The starting design is an 82-residue helical minibinder set against an acid phosphatase of HAD superfamily subfamily IIIB, from Burkholderiaceae. Nothing here was measured: the structures and effects all come from computational prediction.

Target sequence: MKVIFLDIDGVLNSRRTCIAHNGYPHGFTPDQMKMFDHAAIGLVRDVCRGSGAVIVLSSSWRTLHAAEEVAEALDLPVIDRTPSLAGNRGQEIAAWLAEHPSVQVYAIVDDNSDMLESQRAHFVQTSEEEGLSYSDYVAIKRILNGEDAGHSRKALFWEEA

Starting binder: MSIEEYFEEIEKLLEKIKEEKKEGNEKKVKEFFEKLLKVVVEALEVRDLTDEEISQVQYFARKALDNVDEELGKEAKEILFN

The predicted pose of the binder on its target:
């Protein structure tokens, strides 16, 4: 299967959507839903439909909301969430992958650079100011087609444990 | 203390958490995270906060949760989001 490890803050919301909507969303009531970046959500949805990829939440939202709640609210194929570990987000993603050997290809979408060196080619770093861009969406599609199309700015990469 | 001063303090603590996490200093990560939680609670008690200011504090709290394990994060969630 193909997987997107998806963050929410700085991906499906951003500094610019916060300015535009007078805040960041923190839930899924109608007023909260207005604060998401629906263009970004639409791009993620299009990638999932076109590639058959499913989503695993890597966001702190995964500790506040069930995967099923996020899936229903955003109309995205969210199937699971990474474990919460003391280490870095890359280690949490690696732990999930170790228990799911059927994953053929994956992408990581996150505005923070807290990933493992082995994940560099899979990592699409968004801008926390703008959220998921069209170029980020193109990179995700290429990664899910088996290309080393990751990009990051000042990525902090950690050694494998 | 003004809400802007709270934002500065929260951002400073968040950067300290990230720095100590990078260096593997779990005790200091916990210490700074607990300080951050106290500052967040105080910031949410500031009078006449706008919805944007509240959402910014909550956003910082979620960013801080990215840096702690499930056990420490569970305690914080009950304080921050109940």

Helix 3 of the binder makes most of the interface. Its S55 and Y59 lie against target Y24, while R62, K63 and D66 form salt bridges with target D9, D111 and R89, respectively. On the flanks, helix 1 pairs K21 with target D114, and helix 4 rests K77 and F81 against target L64.

## Candidate 1

With E52->Y + S55->I, predicted affinity decreases sharply. Binder E52 had touched target N22, and S55 had fitted against target G23 and Y24, hydrogen-bonding to the latter's backbone. The variant cannot be placed reliably. Isoleucine is bulkier than serine and lacks its hydroxyl, a plausible cause, though neither mutation is tested alone.

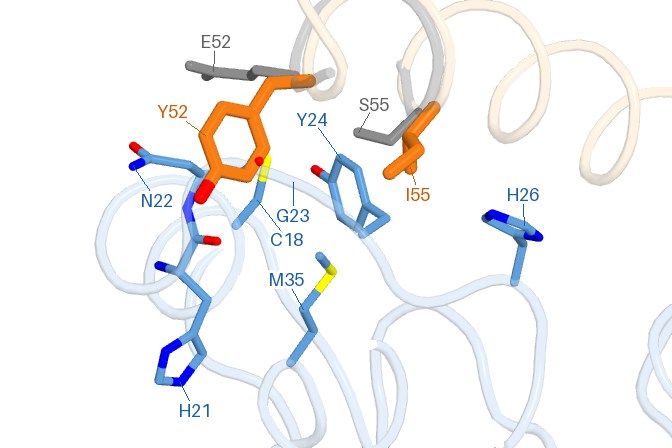
S55->I and E52->Y laid onto the earlier pose near target N22, G23 and Y24, with old side chains gray, new ones orange and target residues blue. Dashes in these pictures mark polar contacts in a single prediction; some don't hold up in repeat predictions, and the text doesn't count them.

## Candidate 2

R62->D + E70->D + F81->V brings a large decrease in predicted affinity. No dependable pose remains. Binder R62 had paired with target D9 and hydrogen-bonded to the backbone of target P25, so aspartate probably trades attraction for repulsion. Binder E70 had only grazed target S84, while F81 had covered target L64.

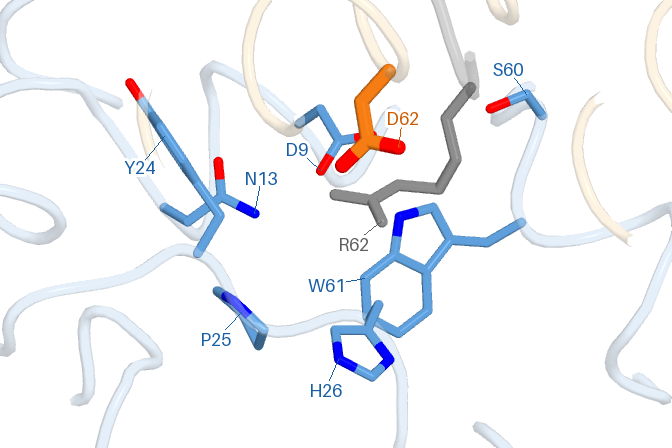
R62->D among target D9, P25, S60 and W61.

## Candidate 3

L65->M increases predicted affinity and becomes the running best. The leucine brushed target S60 and T63; the longer, more flexible methionine also just reaches target L64. Binder D66 gains a hydrogen bond to target S60, though it now sits near the like-charged target D7, and binder Q56 meets target Y24. I suspect the whole helix seats better.

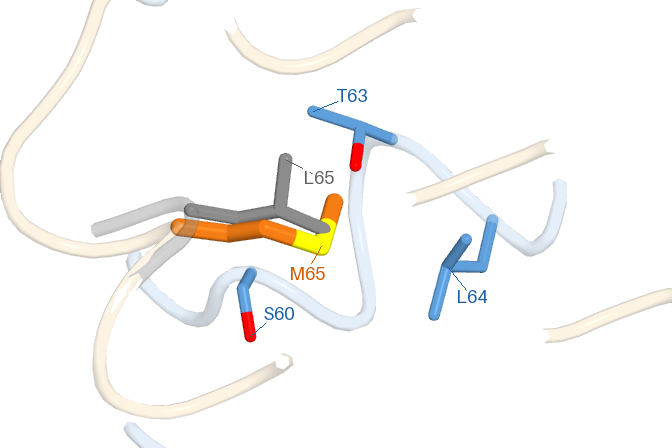
L65->M beside target S60, T63 and L64.

## Candidate 4

Predicted affinity decreases with Y59->F + E70->Q. Binder F59 keeps the tyrosine's contacts with target D9 and Y24, and Q70 settles more firmly against target S84. The contacts offer no clear explanation, although a hydroxyl may be welcome in this polar region.

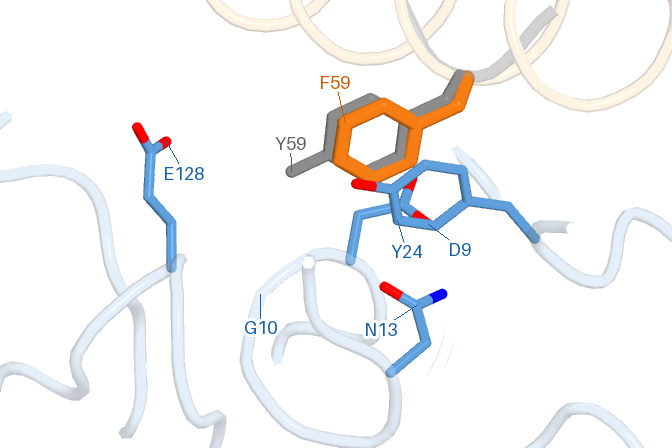
Y59->F near target D9, Y24 and E128.

## Candidate 5

E26->Q + E52->F + I54->V gives a new running best, as predicted affinity increases. Binder Q26 touches target A86 and hydrogen-bonds to its backbone, where the glutamate made no lasting contact. The ring of binder F52 extends the old contact with target N22 and G23 to C18, while position 54 stays out of the interface. Binder E70 also gains a main-chain hydrogen bond with target S84. Either flank could account for the improvement.

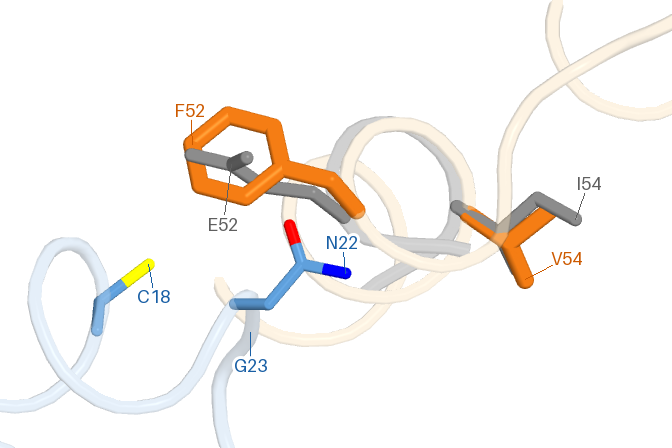
E52->F and I54->V, with target C18, N22 and G23.

## Candidate 6

For F52->L + Q56->E + M65->E, predicted affinity decreases. Binder L52 retains only target N22, E65 gives up methionine's contacts with target T63 and L64, and binder S55 loses its packing against target G23 and Y24. Binder E56 does gain a salt bridge with target R15, but the lost packing seems to outweigh it.

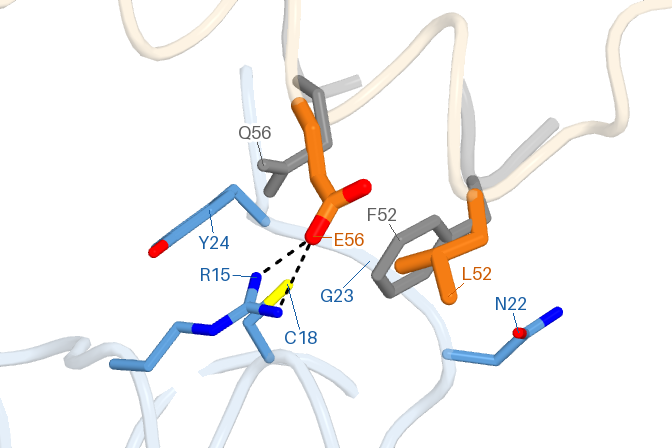
F52->L and Q56->E near target R15, C18, N22 and Y24.

## Candidate 7

K18->H alone decreases predicted affinity steeply. Binder K18 had no persistent contact with the target, yet the histidine variant has no trustworthy pose. The contacts do not explain this; perhaps lysine supports helix 1 or contributes useful charge at a distance.

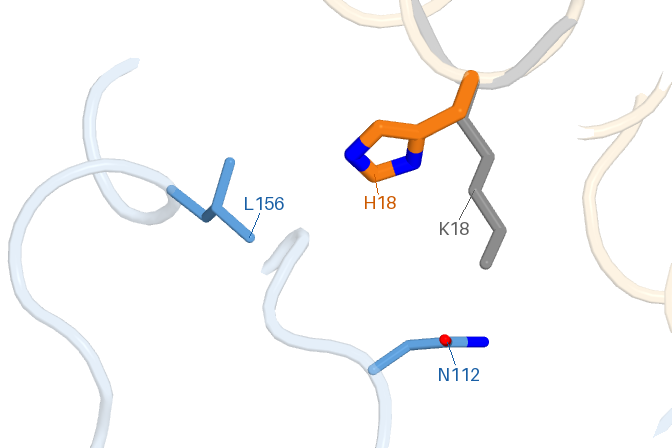
K18->H laid onto the earlier pose, with target N112 and L156.

## Candidate 8

K22->S + Q58->E + Y59->F decreases predicted affinity. Binder position 22 swaps a glancing contact with target L156 for one with W158, and E58 has a looser hold on target H26 than glutamine did. Binder F59 cannot make the hydrogen bond that tyrosine forms with target E128 in the running best, which again hints that the hydroxyl helps.

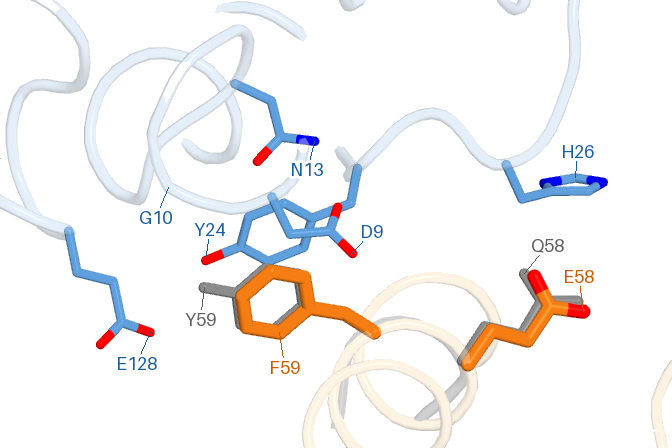
Y59->F and Q58->E near target D9, Y24, H26 and E128.

## Candidate 9

With V46->T + Q58->L comes a large increase in predicted affinity, and the pair is carried forward. Binder position 46 stays clear of the target, and L58 lies against target H26 just as glutamine did. A nonpolar side chain may cover the histidine ring with less cost in shedding water, but an indirect effect of T46 is also possible.

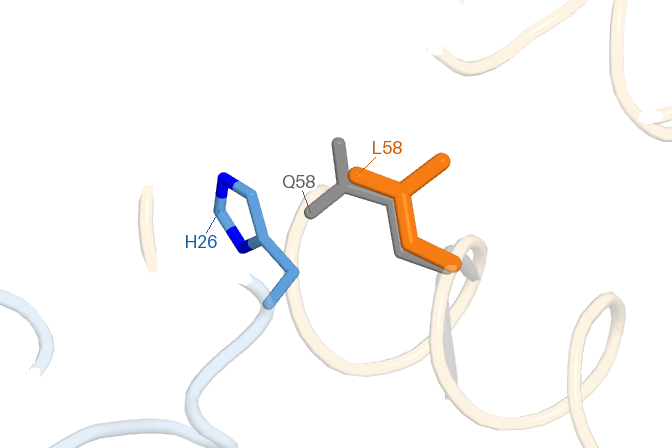
Q58->L beside target H26.

## Candidate 10

Predicted affinity decreases greatly after D69->E + E70->H + F81->V. Binder E69 keeps target A86 but loses L85, and H70 touches target S84 without the earlier main-chain hydrogen bond. Binder Q26 also leaves target A86, while the smaller V81 still reaches target L64. The likely problem is a looser grip on the target's S84–A86 loop.

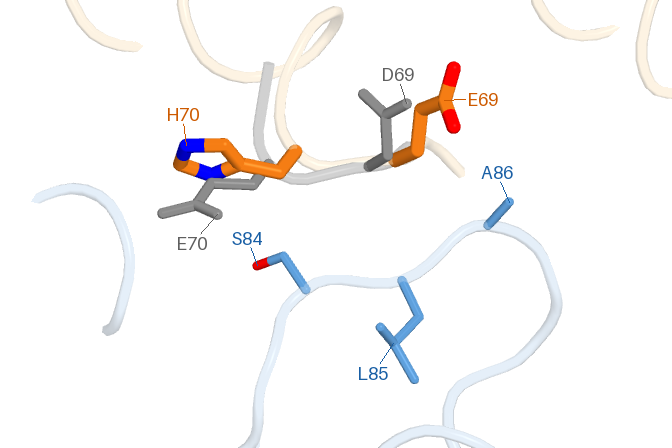
D69->E and E70->H along target S84, L85 and A86.

## Candidate 11

E70->V + K74->N + F81->L produces a marked decrease in predicted affinity. Binder V70 lets go of target S84, N74 loses lysine's faint contact with target T63, and Q26 loses its hydrogen bond to target A86. Binder L81 keeps target L64 and adds H65, which apparently cannot make up for the weakened hold on the loop.

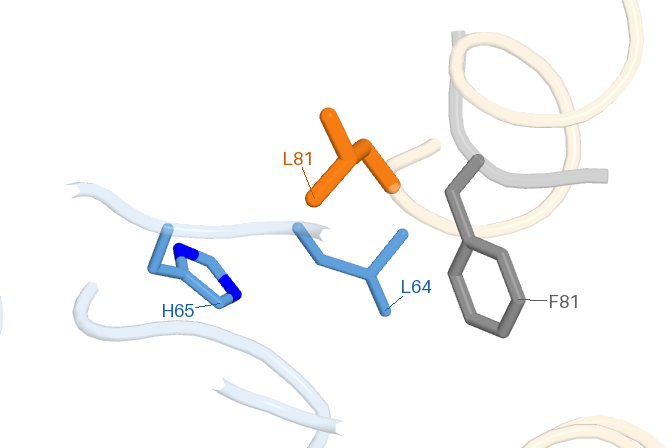
F81->L beside target L64 and H65.

## Candidate 12

A43->M + D51->P decreases predicted affinity. Neither binder position engages the target before or after, though binder M65 slips off target T63. The larger methionine at 43 might disturb the binder's own packing, but the contacts say little.

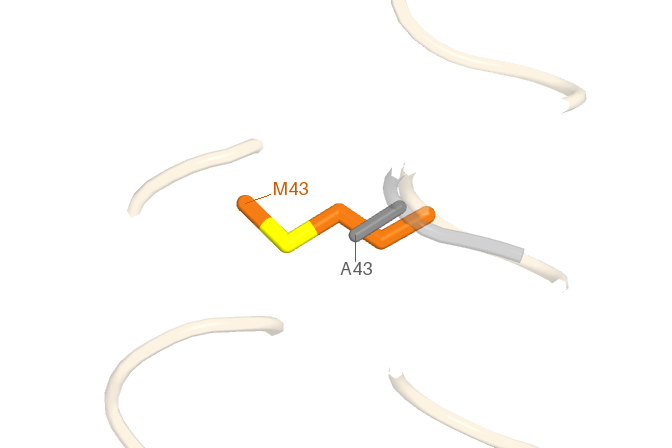
A43->M, with no target residue close enough to draw.

## Candidate 13

Under L58->Q + Y59->T + K63->R, predicted affinity decreases heavily. The pose becomes uncertain. In the binder, L58 had covered target H26, Y59 had met target D9, Y24 and E128, and K63 had paired with target D111. Arginine preserves the charge, so I suspect the loss of the leucine and the aromatic ring, though the effects cannot be separated.

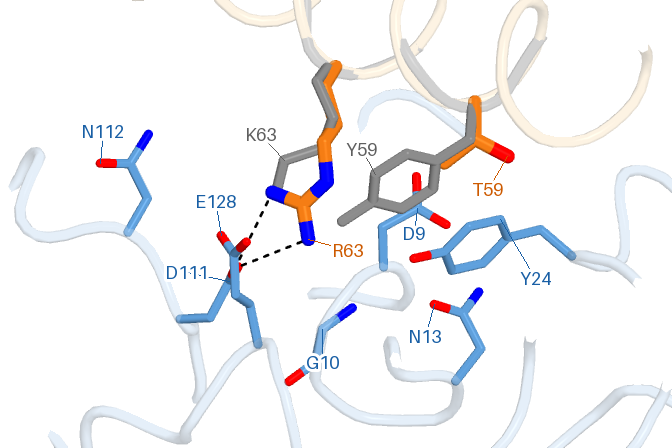
K63->R and Y59->T near target D9, Y24, D111 and E128.

## Candidate 14

K63->H + D69->S + K74->R leads to a steep decrease in predicted affinity. Histidine, shorter and mostly neutral, loses the salt bridge from binder position 63 to target D111. Binder S69 leaves target L85 and A86 and only skims S84, R74 no longer reaches target T63, and Y59 loses its hydrogen bond to target E128. Both the acidic center and the loop appear less well held.

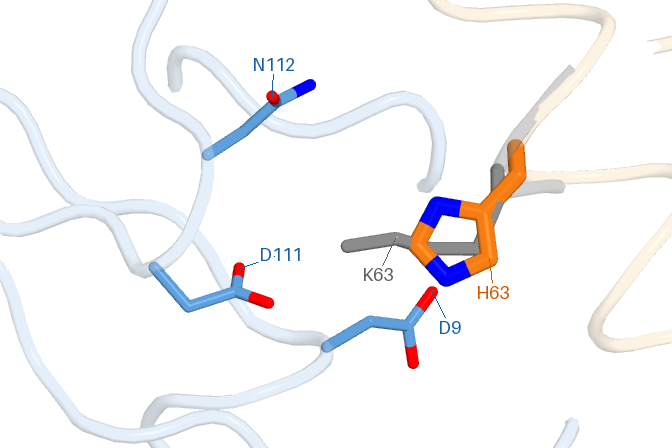
K63->H near target D9, D111 and N112.

## Candidate 15

V40->S + D51->P + Q56->E increases predicted affinity and becomes the running best. Binder E56 keeps its contact with target Y24 and adds the salt bridge to target R15, this time with F52 and M65 in place. Binder M65 gains contact with target S60, although D66 loses a hydrogen bond to it. Positions 40 and 51 stay out of the interface. The charge pair is the simplest explanation, but proline may also suit the start of helix 3.

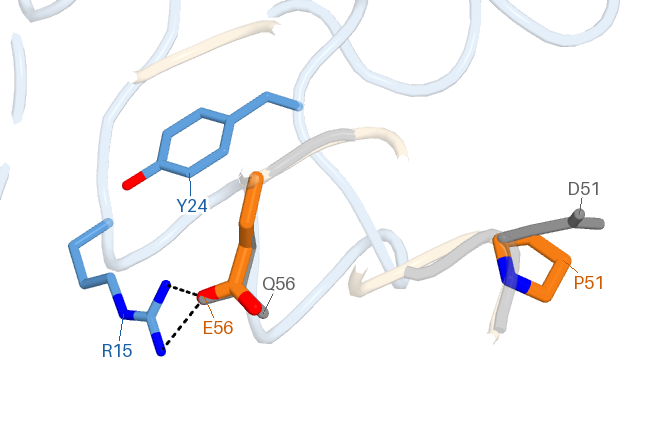
Q56->E and D51->P, with target R15 and Y24.

## Candidate 16

A large decrease in predicted affinity follows L58->K + R62->V + D66->S. The variant finds no convincing position on the target. Binder R62 and D66 had supplied the salt bridges to target D9 and R89, which valine and serine cannot make, and lysine puts a charge where leucine covered target H26. Any of these could be costly.

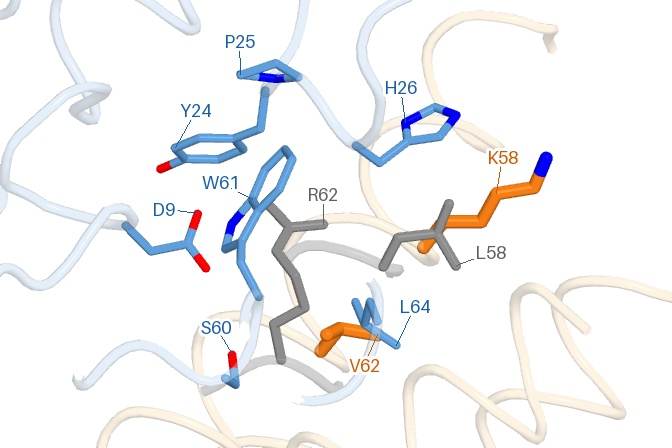
R62->V and L58->K laid onto the earlier pose near target D9, H26 and W61.

## Candidate 17

V68->I by itself decreases predicted affinity sharply. Binder V68 lightly touched target S84 and L85, and isoleucine loses those contacts. Binder Q26 leaves target A86, and K21 exchanges its salt bridge with target D114 for a hydrogen bond to target N112. The extra methyl group probably shifts the binder's loop and neighboring helices.

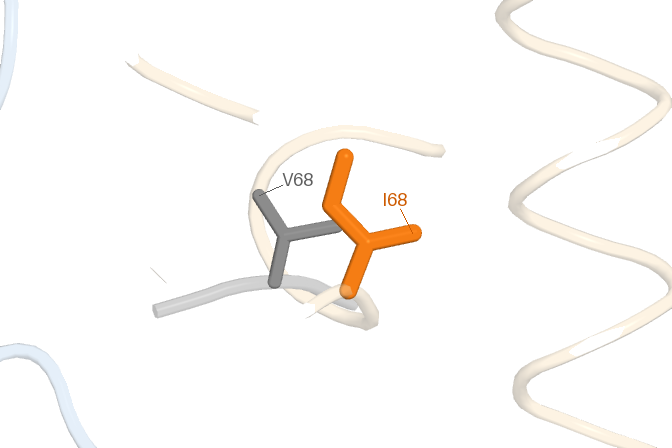
V68->I, with no target residue close enough to draw.

## What this target wants

The best design is candidate 15, which also carries the mutations of candidates 3, 5 and 9. Its predicted affinity is far above the starting design's, and its interface is modelled with confidence.

Final binder: MSIEEYFEEIEKLLEKIKEEKKEGNQKKVKEFFEKLLKVSVEALETRDLTPFEVSEVLYFARKAMDNVDEELGKEAKEILFN

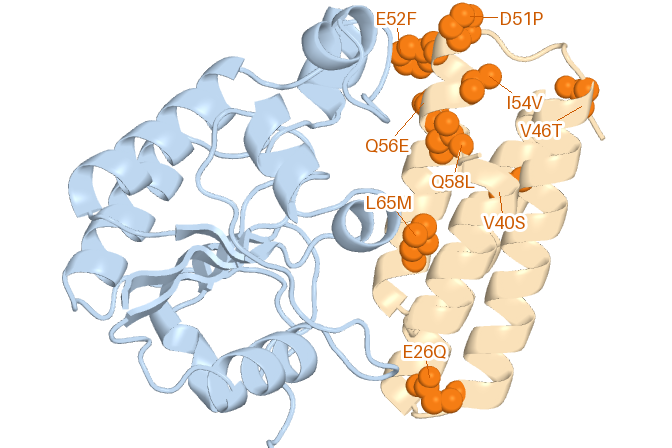
The final complex, with the target pale blue, the binder pale orange and side chains that differ from the start as orange spheres.

The predictions favor complementary charges along binder helix 3: R62 for target D9, K63 for D111, D66 for R89 and E56 for R15. Around them, they favor an aromatic F52 over target C18, N22 and G23, a small polar S55 and a tyrosine at 59 against target Y24, a nonpolar L58 on target H26, and a flexible M65 by target L64.

On the flanks, the preferred arrangement has binder Q26, D69 and E70 holding the target's S84–A86 loop, K21 paired with target D114, and F81 against target L64. Most of these preferences are inferred from mutations made in groups.

The predictions argue against removing the central charges, dropping the hydroxyl at binder position 59, putting bulk at 55 or loosening the hold on that loop. Even residues with little direct contact deserve care, since K18->H and V68->I each greatly decrease predicted affinity on their own.